# Designing a minibinder against a bacterial DUF927 domain-containing protein

Target, a bacterial DUF927 domain-containing protein: MNKRSSDLPEKDHIVRYVKPTALREDGSADGSAFLLRLNHKDDAGLSVNWLEVFGHDKRHQLEEVRRLCRLKLSRAGRFVEMNIGTVTREIAKERDSVRIVHKPLEPKGGFEADPSHAEISGLPPGNSDEAMLIGDLIAQCIVSDHPTFNC

Starting binder: SEEEEEEEEEAEFMKAMEDYIRLYYLLQQLRANGGSGSSAAEDEIEDLLDDALLKLQYLLRRMMRRQ

Structure prediction before any mutation:
């Protein structure tokens, strides 16, 4: 049974792919990167990837995230990283139902399994004032930002 | 200062508006070609437009809160 936080260890970290359109001109993400789309057919949360499922080496973690990612990645996009416990606690100040839920992906249609997949769930609709506040709180939790591809 | 913050927010909004307009015209060009390219390309641009619209709404609400 969960204690009202996430399914994942609070000491661990997640990354989220941020499309170029959700980046500021200086390359940083703001709260707009963390808003639920209004026209999604499912009420799914925001997709993230749990890094420590791949061990503790940052380079390897990111290589595995990129390799298994089913999203169409852009060179102009970024992966932003944050601590699970920090994000959960900051959002709980505004909305107690928000959780990071581990949702590993099974193999499908030529894609390998992705054990790192998780979601930030329980978010309000992306066009609400509450969602905007929560998006800003999440953006303030970013501790690192990584290019989409190493080179 | 508050004036510098307002100028930066307006510049962000104008940049986001430019991005939206560019994607919009790209989609119209793809549609005008009779879909001879790929419906996957149109779907991708439509997704980008949805994201750009959400960003515009976010920026507008932020600027309105400073009023």
């Amino acid at each position: 049974m969960n204690k009202r936080s996430s399914d994942l260890p609070e000491k661990d970290h997640i990354v989220r792919y941020v499309k170029p359109t959700a980046l500021r001109e200086d390359g940083s993400a703001d709260g707009s990167a963390f808003l639920l789309r209004l026209n999604h057919k499912d009420d799914a949360g925001l997709s993230v990837n749990w890094l420590e499922v791949f061990g503790h080496d940052k380079r390897h973690q990111l290589e595995e995230v990129r390799r298994l990612c089913r999203l169409k990645l852009s060179r102009a996009g970024r992966f932003v990283e944050m601590n699970i416990g920090t994000v959960t606690r900051e959002i709980a100040k505004e909305r107690d139902s928000v959780r990071i839920v581990h949702k590993p992906l099974e193999p499908k249609g030529g894609f390998e399994a992705d054990p790192s997949h998780a979601e930030i769930s329980g978010l309000p609709p992306g066009n609400s004032d509450e969602a905007m506040l929560i998006g800003d709180l999440i953006a303030q939790c970013i501790v690192s930002d990584h290019p989409t591809f190493n080179c | 200062s508050e004036e510098e913050e307002e100028e930066e927010e307006e510049a962000e909004f104008m940049k986001a508006m430019e991005d939206y307009i560019r994607l919009y015209y790209l989609l119209q060009q793809l549609r005008a070609n009779g879909g001879s390219g790929s419906s996957a390309a149109e779907d991708e641009i439509e997704d980008l437009l949805d994201d750009a619209l959400l960003k515009l709404q976010y920026l507008l609400r932020r600027m309105m809160r400073r009023q």

All structures and binding effects here, however plausible, are computed rather than measured.

## Step 1

The starting binder is the first reference. Its L23 has no lasting target contact, while its Y58 nestles among target D30, G31, S32, M132 and D136, hydrogen-bonding to D136 and the G31 backbone. Does predicted binding survive L23F and Y58W intact?

No, it weakens, and no reliable pose emerges. Tryptophan is bulkier and lacks tyrosine's hydroxyl, so it may fit poorly, though L23F could also contribute.

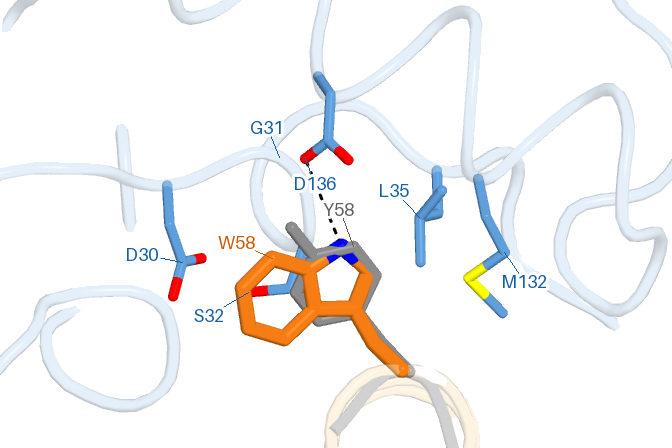
Y58W near target G31, S32, M132 and D136, with the old side chain gray, the new one orange and target residues blue. Each close-up shows one of several predicted models, with close polar atoms joined by dashes; the discussion ignores those that don't recur across predictions.

## Step 2

Binder E44 grazes target K72, D51 forms salt bridges with target K19 and R37, and K55 rests against target S32. Is predicted binding gained or reduced with E44D, D51Y and K55D?

Reduced, greatly, leaving the pose uncertain. Tyrosine cannot replace the salt bridges, and an acid at 55 may be repelled by target D30.

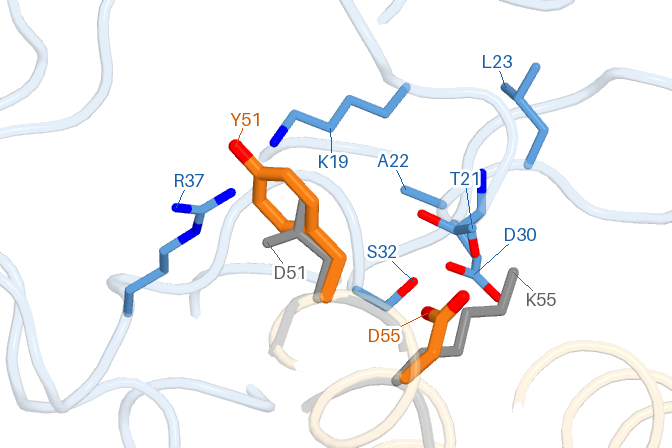
K55D and D51Y laid onto the reference pose, near target K19, D30, S32 and R37.

## Step 3

Neither D19, in the binder's first helix, nor S36, in its loop, holds a contact with the target. Is predicted binding lower or higher after D19Y and S36P?

Higher, and this becomes the reference. Binder Y19 lies against target T21, plausibly adding buried surface. P36 makes no lasting contact but might stiffen the loop.

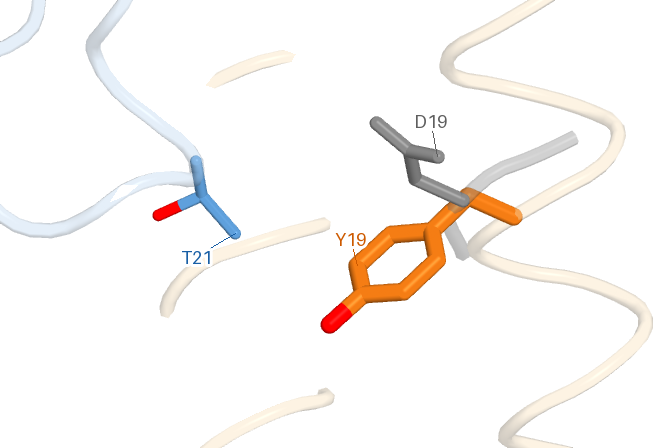
D19Y beside target T21.

## Step 4

In the binder's second helix, D47 pairs with target R37, L48 has no regular partner, and L59 brushes target D30. Does modelled binding survive D47Q, L48D and L59Y intact?

Yes, and it improves, so all three changes enter the reference. Q47 hydrogen-bonds to target R37, D48 forms a salt bridge with target K19, and Y59 hydrogen-bonds to target D30. Binder E8 also picks up target R24. Giving charged target residues polar partners in place of leucines probably helps.

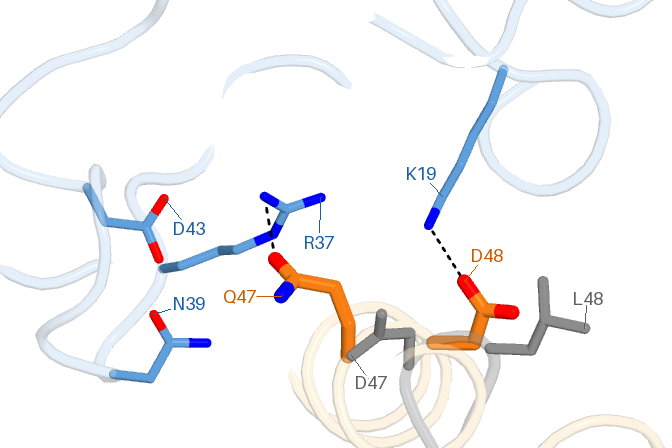
D47Q and L48D near target K19 and R37.

## Step 5

Binder D48 pairs with target K19. R61 lies along target N127, S128, D129 and M132, bonding to the N127 backbone and D129, while R62 touches target M132 and pairs with D136. Is computed binding gained or reduced with D48S, R61N and R62N?

Reduced, sharply. S48 hardly reaches target K19, N61 keeps only M132, and N62 loses its partners. Short, neutral side chains cannot sustain the salt bridges, which likely explains the drop.

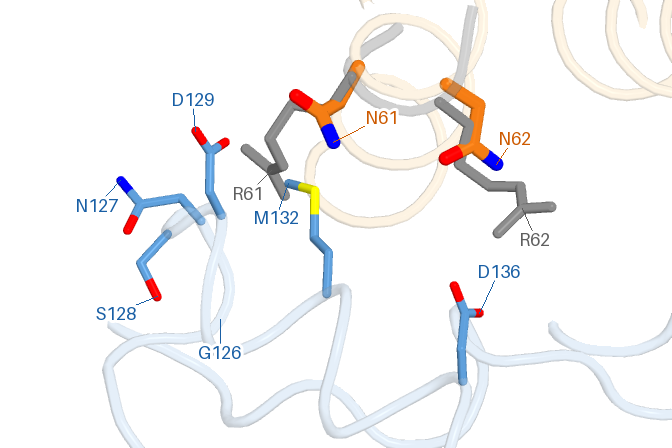
R61N and R62N near target N127, D129, M132 and D136.

## Step 6

Binder Y19 leans on target T21, Y58 hydrogen-bonds to target G31 and D136, and Y59 to target D30. Is predicted binding lower or higher after Y19L, Y58F and Y59F?

Much lower. L19 still meets T21 and F58 keeps the ring's packing, but neither phenylalanine can make the hydrogen bonds. That suggests the hydroxyls matter, without showing which matters more.

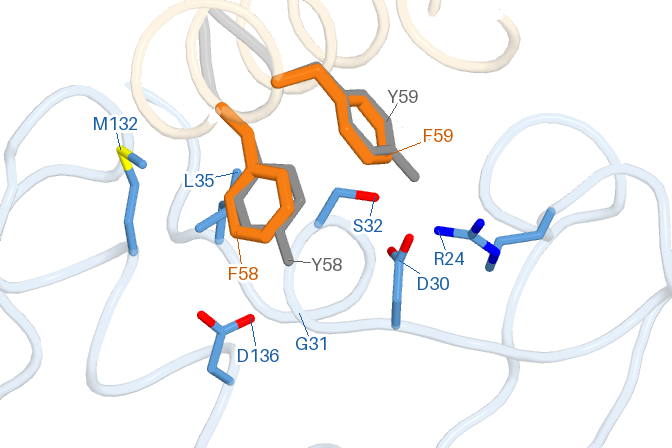
Y58F and Y59F near target D30, G31, M132 and D136.

## Step 7

Binder E8 pairs with target R24, E12 touches R24 and bonds to the target E25 backbone, and D51 bridges target K19 and R37. Does predicted binding survive E8D, E12W and D51E intact?

No, it weakens severely. D8 falls short of R24, and W12 touches R24 but loses the backbone bond. E51 keeps its salt bridges, so the first helix may be responsible, although binder R61 and R65 also shed contacts.

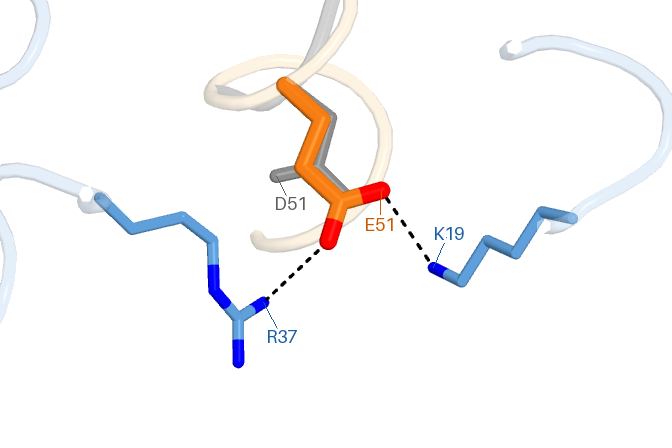
D51E near target K19 and R37.

## Step 8

Binder D51 holds target K19 and R37, and K55 hydrogen-bonds to the target T21 backbone. Is modelled binding gained or reduced with D51E and K55E?

Reduced, heavily, with no dependable pose. Since E51 kept its salt bridges in step 7, suspicion falls on K55E: glutamate cannot donate a hydrogen bond to a backbone carbonyl. Neither change is tested alone, however.

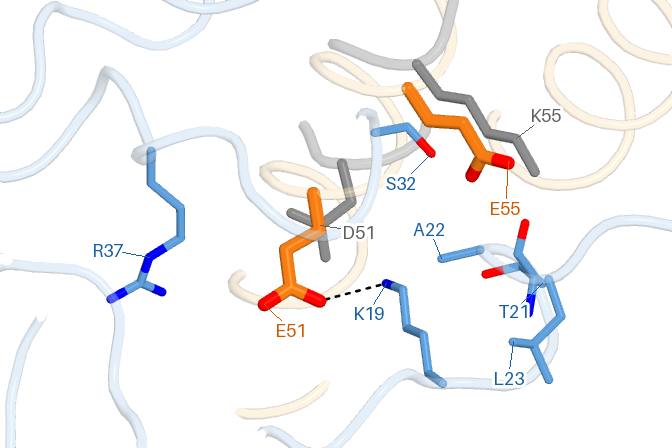
K55E and D51E near target K19, T21, L23 and R37.

## Step 9

Binder E8 forms a salt bridge with target R24, and K15 with target E25. Is predicted binding lower or higher after E8R and K15R?

Higher, and both changes join the reference. R15 lies against target E25 and hydrogen-bonds to the target L23 backbone. R8 puts a like charge near R24, but binder E5 and E9 now pair with that arginine. These new bonds may outweigh the repulsion.

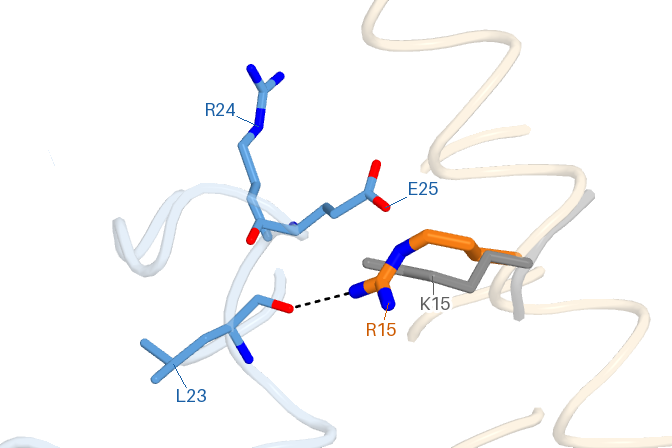
K15R near target L23, R24 and E25.

## Step 10

Binder R8 sits near target R24, and E44 skims target K72. Does computed binding survive R8K and E44R intact?

Yes, essentially intact, and the reference stays. K8 only brushes R24, and R44 finds no partner. Binder E9 loses its salt bridge to R24 and Q47 its hydrogen bond to target R37, so these bonds seem dispensable.

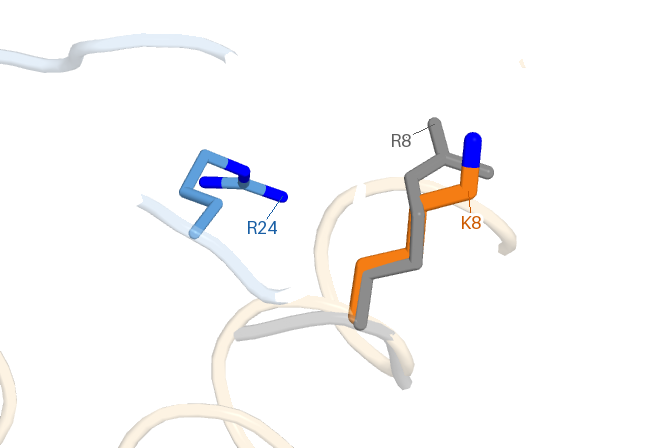
R8K beside target R24.

## Step 11

Binder I45 makes no lasting target contact, and Q57 just reaches target N127. Is predicted binding gained or reduced with I45T and Q57D?

Neither; it is about unchanged, and the reference stands. T45 remains unengaged. D57 settles against N127 while binder R61 loses some packing nearby, perhaps an even trade.

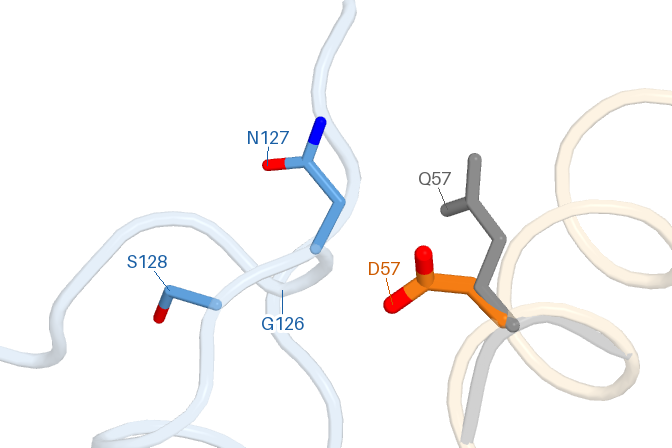
Q57D near target G126, N127 and S128.

## Step 12

Binder Y19 touches target T21, K55 bonds to the backbone of target T21 and L23, and R62 meets target M132 and D136. Is modelled binding lower or higher after Y19F, K55I and R62N?

Lower. F19 keeps the T21 contact. I55 rests against target A22 and S32 but cannot make the backbone bonds, and N62 gives up the D136 salt bridge. These polar losses are the likely cost.

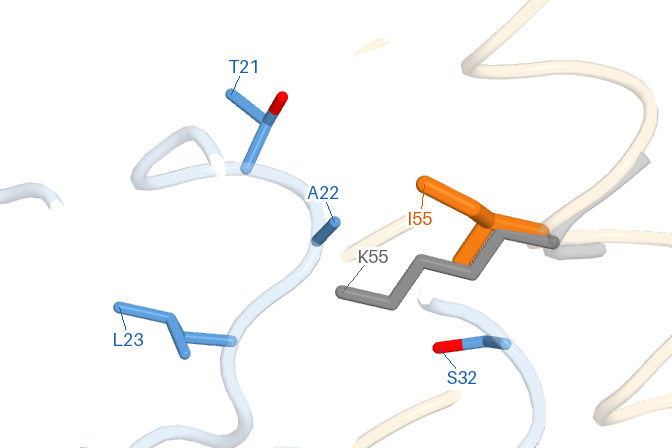
K55I near target T21, A22, L23 and S32.

## Step 13

Binder Y19 lies on target T21, L54 fits among target L35, L38, G126 and N127, and R61 pairs with target D129. Does predicted binding survive Y19K, L54M and R61E intact?

No, it weakens drastically, and the pose becomes unreliable. E61 would bring a like charge toward D129, and binder K19 could be repelled by the basic target residues near T21. The effect of L54M cannot be separated out.

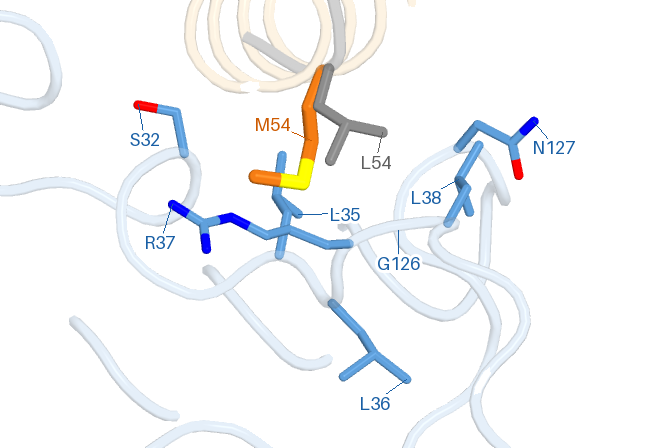
L54M laid onto the reference pose, near target L35, L38, G126 and N127.

## Step 14

Binder Q28 has no regular target partner, and R65 touches target M132. Is computed binding gained or reduced with Q28A and R65Y?

Neither; it holds about level, and the reference is kept. A28 stays out of contact, and Y65 lies against target D129 instead. This end of the helix appears tolerant.

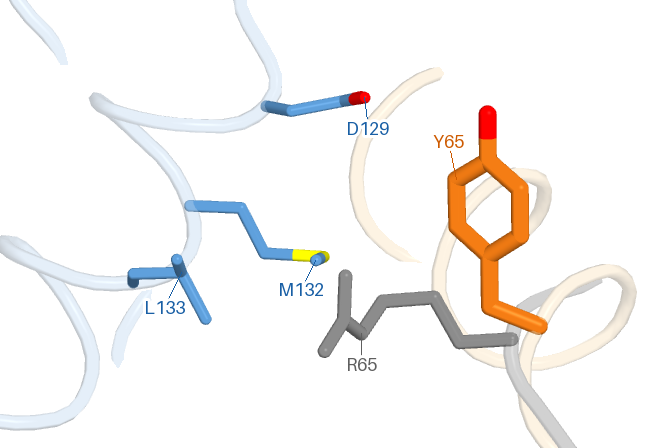
R65Y near target D129, M132 and L133.

## Step 15

Binder A11 holds no target contact. E12 touches target R24 and bonds to the backbone of target E25, close to that residue's like charge. Is predicted binding lower or higher after A11V and E12D?

Neither; it is essentially the same, so the reference remains. V11 grazes E25. D12 keeps the backbone bond and forms a salt bridge with R24 as binder E9 loses its own, so one acid may simply replace another.

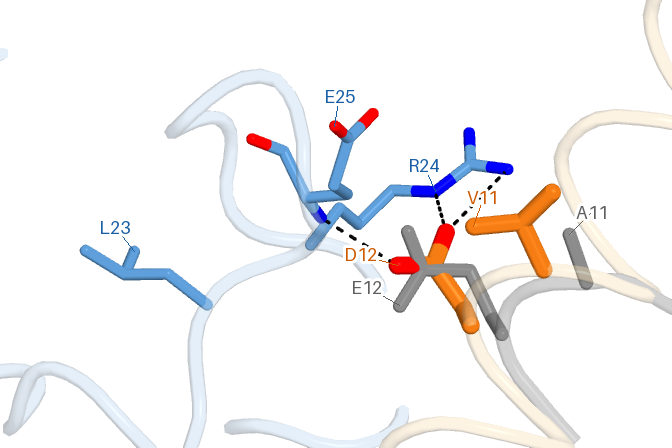
E12D and A11V near target L23, R24 and E25.

## Step 16

Binder E12 engages target R24 and E25, L53 has no lasting target contact, and Y59 bonds to target D30. Does modelled binding survive E12N, L53P and Y59L intact?

No, it weakens greatly. N12 and L59 lose their partners, and binder E5 and E9 release R24. P53 makes no contact, but proline may distort the helix just before binder L54.

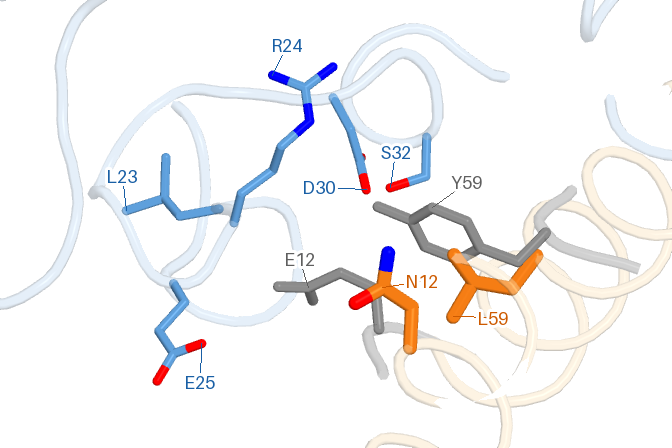
E12N and Y59L near target R24, E25 and D30.

## What the target wants

The best design comes from step 9 and is predicted to bind far better than the start. It carries E8R, K15R, D19Y, S36P, D47Q, L48D and L59Y.

Final binder: SEEEEEEREEAEFMRAMEYYIRLYYLLQQLRANGGPGSSAAEDEIEQDLDDALLKLQYYLRRMMRRQ

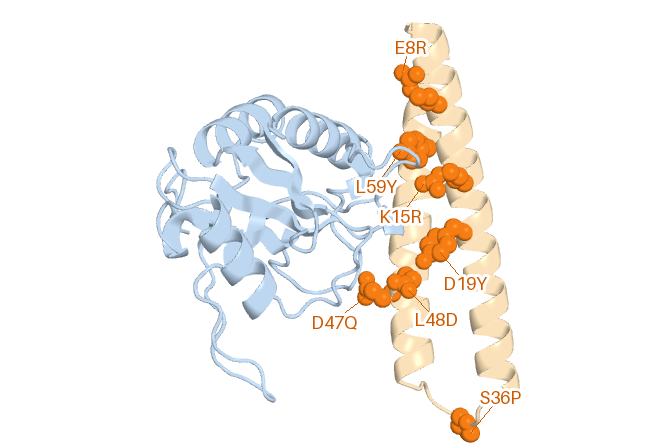
The final complex, with the target pale blue, the binder pale orange and changed side chains as orange spheres.

The changes come in groups, so individual roles are inferred. On the binder's second helix, the predictions favor a center of L54, against target L35 and L38, and Y58, bonding to target G31 and D136. Around it they favor acids at 48 and 51 for target K19 and R37, lysine at 55 for the target backbone at T21 and L23, tyrosine at 59 for target D30, and arginines at 61 and 62 for target D129 and D136.

On the first helix, they favor acids around target R24, including glutamate or aspartate at 12, along with arginine at 15 and tyrosine at 19. Binder positions 11, 28, 44, 45, 57 and 65 tolerate the changes tried.

The predictions argue against acids at 55 or 61, short neutral residues at 61 and 62, replacing the tyrosines at 58 and 59, and proline within the second helix.